The site on this target, an SprT-like domain-containing protein from Alphaproteobacteria, poses a mixed chemical problem. Exposed phenylalanine and isoleucine side chains lie beside serines and a glutamate, so a binder has to cover nonpolar surface while providing for polar groups that would otherwise bond to water. The binder is a 118-residue nanobody, numbered sequentially along its chain. All structures and binding outcomes here are computed, and none is measured.

Target sequence: MTPAKLVASLPESIRVGPHSIAIHAMDSRQAAEGRCYGFFSSIENRISIDGDMATLSRVCDTFLHEVTHAIWWAYGIEVGDCEERVVSIMGTAWTQVYRDNPWLLDWLKKALK

Starting nanobody: QVQLQESGGGLVQAGGSLRLSCAASGYTISDFFMGWYRQAPGKEREFVAAISFIGLTNYADSVKGRFTISRDNAKNTVYLQMNSLKPEDTAVYYCAAQYKDQYGKIYWGQGTQVTVSS

Modelled complex:
Amino acid sequence: MTPAKLVASLPESIRVGPHSIAIHAMDSRQAAEGRCYGFFSSIENRISIDGDMATLSRVCDTFLHEVTHAIWWAYGIEVGDCEERVVSIMGTAWTQVYRDNPWLLDWLKKALK
Amino acid sequence: QVQLQESGGGLVQAGGSLRLSCAASGYTISDFFMGWYRQAPGKEREFVAAISFIGLTNYADSVKGRFTISRDNAKNTVYLQMNSLKPEDTAVYYCAAQYKDQYGKIYWGQGTQVTVSS
Repeated sequence: MTPAKLVASLPESIRVGPHSIAIHAMDSRQAAEGRCYGFFSSIENRISIDGDMATLSRVCDTFLHEVTHAIWWAYGIEVGDCEERVVSIMGTAWTQVYRDNPWLLDWLKKALK
Repeated sequence: QVQLQESGGGLVQAGGSLRLSCAASGYTISDFFMGWYRQAPGKEREFVAAISFIGLTNYADSVKGRFTISRDNAKNTVYLQMNSLKPEDTAVYYCAAQYKDQYGKIYWGQGTQVTVSS
């Protein structure tokens, strides 16, 4: 399993709360222009990640990072919310993400070896 | 804190063109995703077009090939060029902004009416 194959194995979308969030693989030119491994756009309802990262751990870290941004948006976490509110929402949100995306656990097994 | 002001809406005949502008204030848009949504009477607000902070564009299938989004970071403004307009494009068009690194929060403009007569 290569990092590129791991990115390519992502489905077209991930469900986060009531939203179906598109997953887009950036080519190396797009990623270099953005100077980032990935981003989440609530305007586009889309996660974009670098299709040519160096390691499986970077792919996994990047994808989960962007899903975390999508959770913040979808579940209405605000700047200034107390730690316990954020932790509670994150627990609920990740449970639902795993429930709604059965492929995700298998994908993580490949990413983490 | 980002304030968005749309302009350029109006009445146009089918097949015509309009250019919408969205002027931003409070922050520079260079690090923002910018986009347009629209809402027709009795319908939910729907995605039209977006442009990322690095210039990557995305369009709804219904407008692809007819609409072009662009940004001018020096003028702190985003544009929507709408060509080959159809009656089904009639809606209030809203400018939207999201900062690249923080929480996915969308800032909305007040909207500008576009009416396409047949």

In the starting model, the binder's Tyr37, Phe47, Ala96 and Gln98 surround target Ile43, and Tyr37 hydrogen-bonds to its backbone. Binder Asn58 bonds to target Glu44, while binder Phe33 and Phe53 rest against target Phe39. Each design is built on the reference, the best design so far, and compared with it. The starting nanobody is the first reference.

F53K, Y103F and I106H together appear to impair predicted binding. In the reference, Phe53 of CDR2 lies against target Phe39, and in CDR3, Tyr103 grazes target His69 and Trp73 while Ile106 meets target Ser42. The variant cannot be placed reliably on the target, so there are no new contacts to inspect and no single substitution to blame.

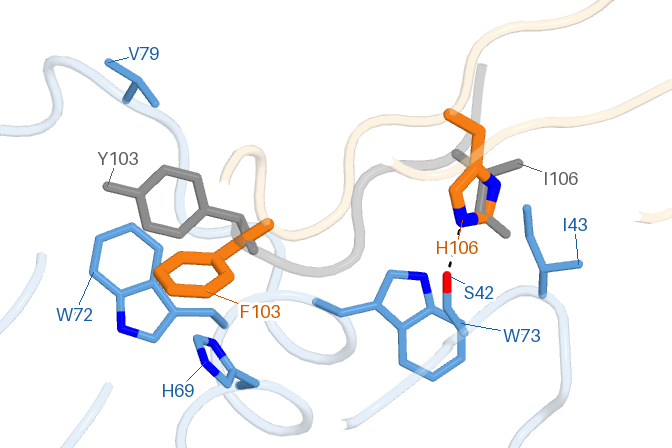
Y103F and I106H near target Ser42, His69 and Trp73, with old side chains in gray, new ones in orange and target residues in blue. Only one of the repeated predictions is pictured each time, with dashes for its possible hydrogen bonds; the text goes by what most predictions agree on, which may be fewer bonds.

The design with I54N and Y103T is predicted to associate less readily than the reference. Binder Ile54, in CDR2, starts against target Gln30 and Gly34. A polar amide may suit that contact poorly, or shortening binder residue 103 may matter, but the new complex is too uncertain to tell.

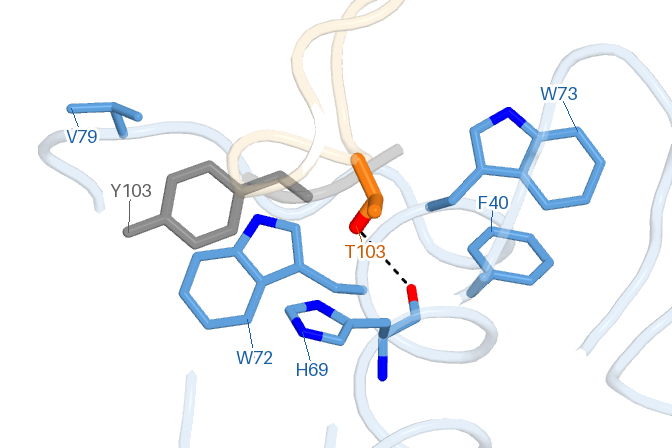
Y103T with target Phe40, His69, Trp72, Trp73 and Val79.

Relative to the reference, Q98D seems to disfavor complex formation in the model. Binder Gln98, in CDR3, hydrogen-bonds to both the side chain and the backbone of target Ser42. Aspartate is shorter and lacks the amide's donor hydrogens, which may be why no dependable binding arrangement emerges.

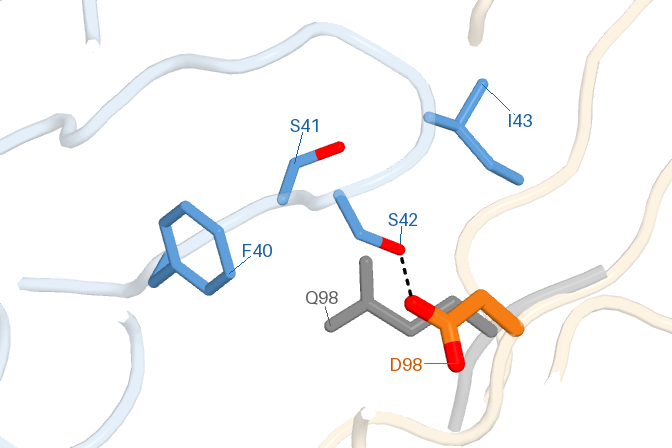
Q98D beside target Phe40, Ser41, Ser42 and Ile43.

A50V, F53L and D101T appear to weaken modelled binding, and the nanobody's placement becomes unclear. In the reference, Ala50 of CDR2 touches target Glu44, Phe53 covers target Phe39, and Asp101 of CDR3 has no lasting partner. Crowding by the branched valine is one possible cause, though the substitutions cannot be separated.

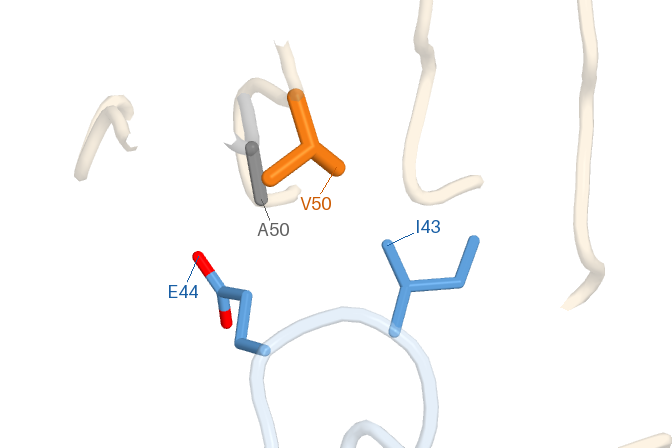
A50V next to target Ile43 and Glu44.

The Q98E variant is computed to associate less readily than the reference, with no well-defined complex. Glutamate keeps glutamine's length but carries a charge and can only accept hydrogen bonds. In this background, reach alone is apparently not enough to preserve the pairing with target Ser42.

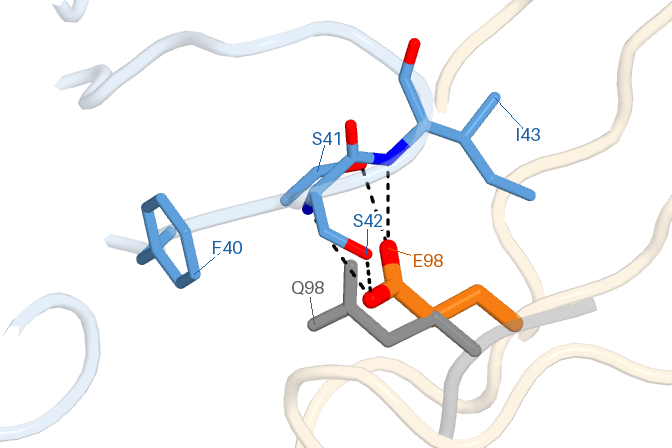
Q98E beside the target stretch from Phe40 to Ile43.

F33W with D101F is predicted to disfavor complex formation. Binder Phe33, in CDR1, sits on target Phe39, Phe40 and Ser41, where the larger indole may not fit. The phenylalanine at binder position 101 could also contribute, and the variant gives no trustworthy geometry to settle the question.

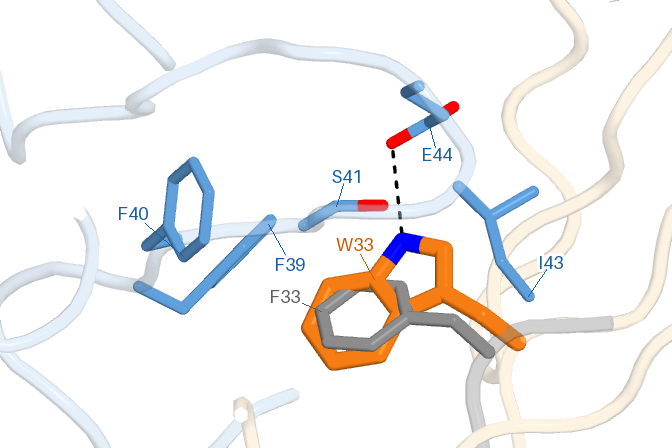
F33W against target Phe39, Phe40 and Ser41.

F33N, M34S and A50H appear to impair computed binding, leaving the interface unresolved. The design removes the ring lying on target Phe39, shortens a CDR1 methionine that only brushes target Ile43, and puts a bulky side chain where alanine meets target Glu44. Lost packing and added crowding are both plausible.

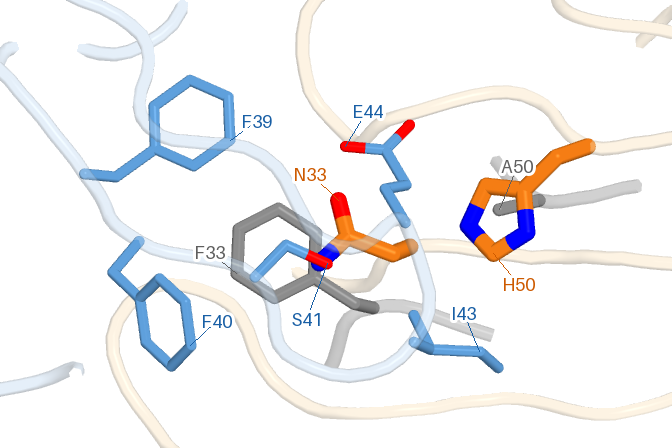
F33N and A50H with target Phe39, Ser41, Ile43 and Glu44.

With A50P, the nanobody is expected to associate less readily than the reference. No credible docking remains to show what replaces the alanine's contact with target Glu44. Proline adds bulk and constrains the backbone. Together with the designs carrying valine and histidine here, this suggests that binder position 50 prefers a small residue.

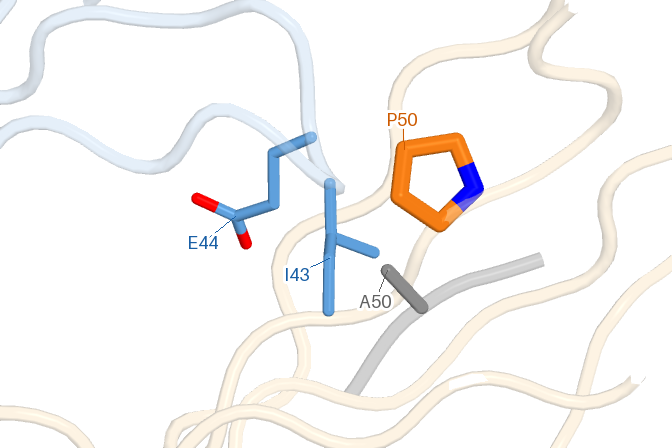
A50P next to target Ile43 and Glu44.

Relative to the reference, F33H seems to favor complex formation in the model. Binder His33 keeps the contacts with target Phe39 and Ser41 and gives up the one with Phe40, while binder Ile54 gains contact with target Cys36. A compact ring with polar nitrogens may suit a spot between an aromatic side chain and a serine, where tryptophan would be large and asparagine offers no ring. F33H is carried forward.

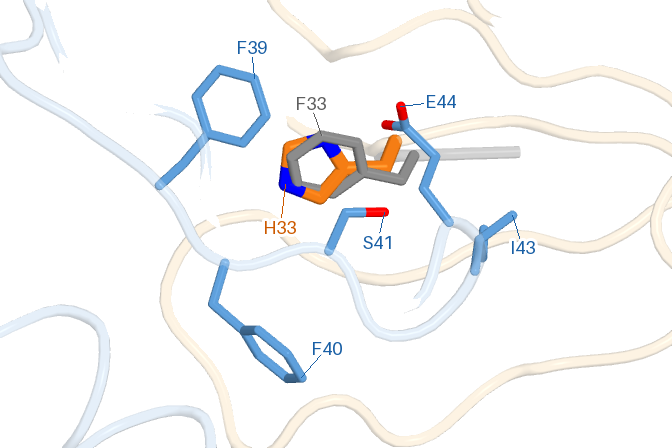
F33H against target Phe39, Phe40 and Ser41.

L56I appears to improve predicted binding. Leucine at this CDR2 position touches target Met26, Gln30 and Phe39, whereas isoleucine touches only Met26 and Gln30 in this model. The contacts do not explain the gain, although branching nearer the backbone might steady the loop. L56I joins F33H in the reference.

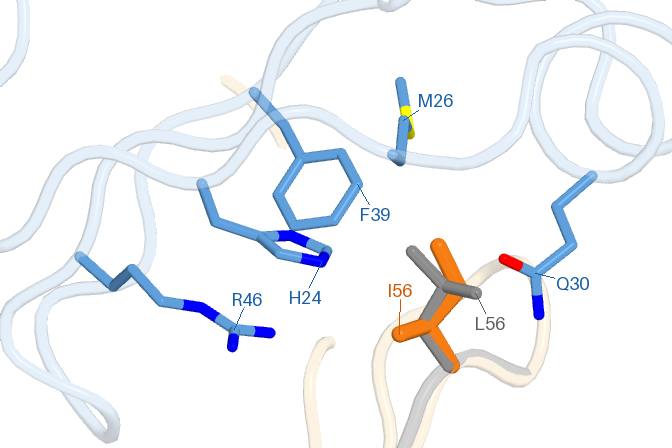
L56I among target His24, Met26, Gln30, Phe39 and Arg46.

The design combining F53D, Q98E and Y103P is predicted to associate more readily than the reference. Binder Asp53 abandons the phenylalanine's contacts with target Cys36 and Phe39. Glu98 loses a bond that glutamine makes to the target Phe40 backbone in the current reference, but adds one to target Ser41 and remains bonded to Ser42. Pro103 lies on target Phe40 and His69, whereas the reference tyrosine lies on Trp72 and Val79. Elsewhere, the backbone of binder Thr57 gains a hydrogen bond to target Arg46, while binder Ile54 and Ile106 leave target Phe39 and Ser42, respectively.

Serine hydroxyls are good donors for a carboxylate, yet Q98E alone is unfavorable in the starting nanobody. Its effect may therefore depend on the surrounding residues, or the other changes may outweigh it. All three substitutions enter the reference.

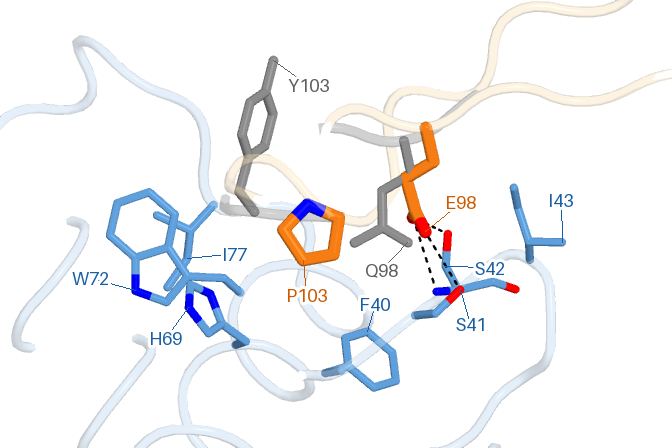
Q98E and Y103P with target Phe40, Ser41, Ser42, His69 and Trp72.

M34E with E98T seems to disfavor the modelled complex. Binder Thr98 retains contact with target Ile43 but loses the bonds to Ser41 and Ser42, probably because it is too short. Glu34, like methionine, only skims target Ile43, although its charge could disturb the nanobody's core. The backbone bonds from binder Thr57 to target Arg46 and from binder Gly104 to target Ser42 also disappear, as does a contact that binder Ile56 has regained with target Phe39. New interactions of binder Pro103 and Ile106 with target Ser42 do not make up the difference.

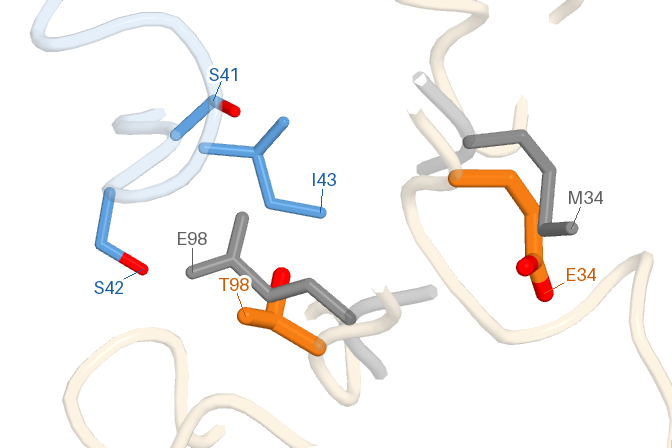
E98T and M34E near target Ser41, Ser42 and Ile43.

M34L, E98Q and Q102S appear to impair predicted binding severely. Binder residues 34 and 102 stay at the fringes of target Ile43 and Val79, respectively. The restored Gln98 bonds to target Ser42 and the Ile43 backbone but no longer engages Ser41, and the backbone bonds of binder Thr57 and Gly104 are again lost. This points to a preference for glutamate in the present background, without isolating it.

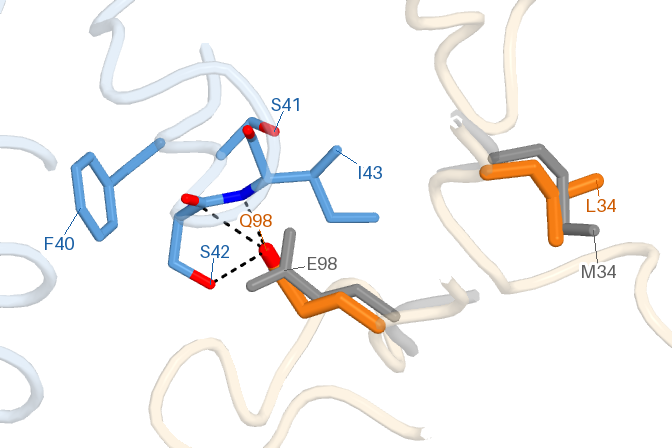
E98Q and M34L near target Phe40, Ser41, Ser42 and Ile43.

The G35L variant is computed to associate far less readily than the reference, and it finds no convincing position on the target. Binder Gly35, in CDR1, makes only marginal contact with target Ile43. Its lack of a side chain probably leaves room for that isoleucine, room that leucine would fill.

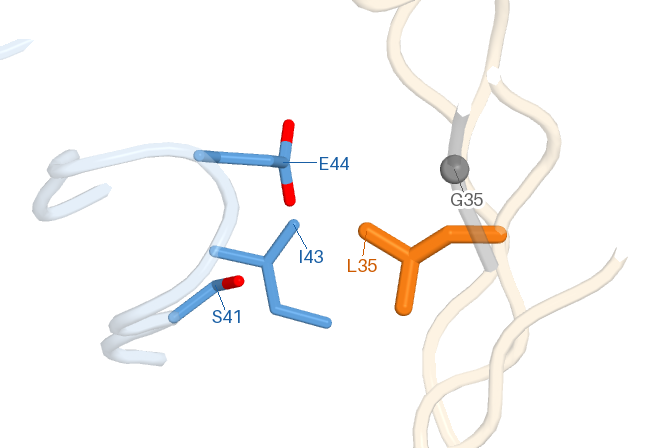
G35L with target Ser41, Ile43 and Glu44.

Relative to the reference, Y99H with Q102Y is predicted to favor complex formation. In CDR3, residue 99 has no persistent target contact before or after, while Tyr102 settles against target Val79, which glutamine scarcely reaches. A broad ring covering a nonpolar side chain is the likelier explanation, though an indirect effect of His99 remains possible. Both substitutions are kept.

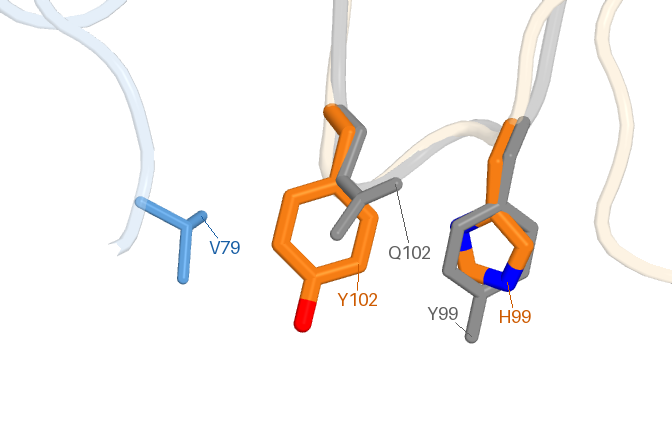
Q102Y and Y99H shown with target Val79.

I56Q appears to weaken computed binding. Binder Gln56 meets the same target residues as isoleucine, Met26, Gln30 and Phe39. The backbone of binder Gly55 gains a bond to target Gln30, but that of Thr57 loses its bond to target Arg46. That loss, or a polar amide on a largely nonpolar patch, may account for the result. The reference keeps Ile56.

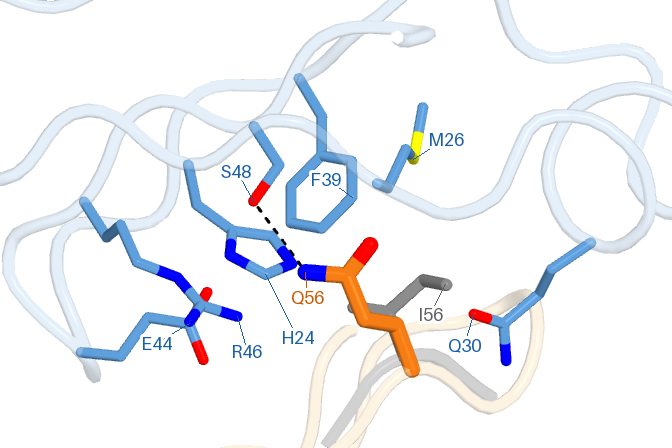
I56Q among target Met26, Gln30, Phe39 and Arg46.

The best design overall carries F33H, F53D, L56I, Q98E, Y99H, Q102Y and Y103P. It is predicted to bind far better than the starting nanobody, and its interface is modelled with confidence.

Final nanobody: QVQLQESGGGLVQAGGSLRLSCAASGYTISDFHMGWYRQAPGKEREFVAAISDIGITNYADSVKGRFTISRDNAKNTVYLQMNSLKPEDTAVYYCAAEHKDYPGKIYWGQGTQVTVSS

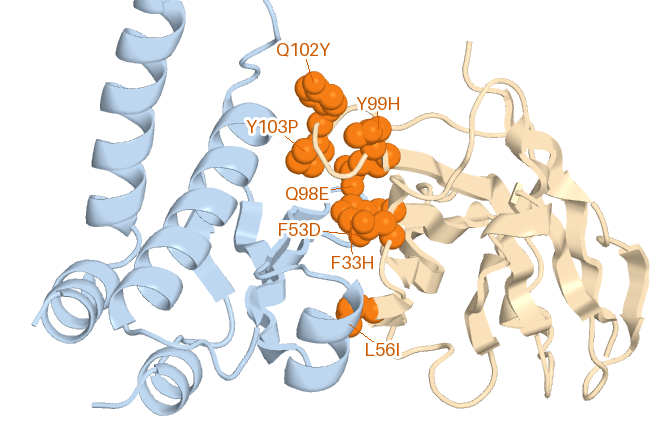
The whole final complex, with the target in pale blue, the binder in pale orange and the side chains that differ from the start as orange spheres.

The predictions favor a binder organized around the target stretch from Phe39 to Glu44. Binder Tyr37, Phe47, Ala96 and Ile106 enclose target Ile43, binder Asn58 bonds to target Glu44, and small residues at binder positions 35 and 50 seem to leave the necessary room. Histidine is preferred at binder position 33, against target Phe39 and Ser41. Position 98 appears to need a long polar side chain for the target serines, with glutamate favored only in the company of the other retained substitutions.

Around this center, the models favor isoleucine at binder position 56 over target Met26 and Phe39, and backbone bonds to target Arg46 and Ser42. Binder Pro103 on target Phe40 and His69, and Tyr102 on target Val79, belong to favored combinations, though neither is tested alone. The predictions argue against bulk at binder position 35, proline or larger residues at 50, short side chains at 98 and a polar amide at 56.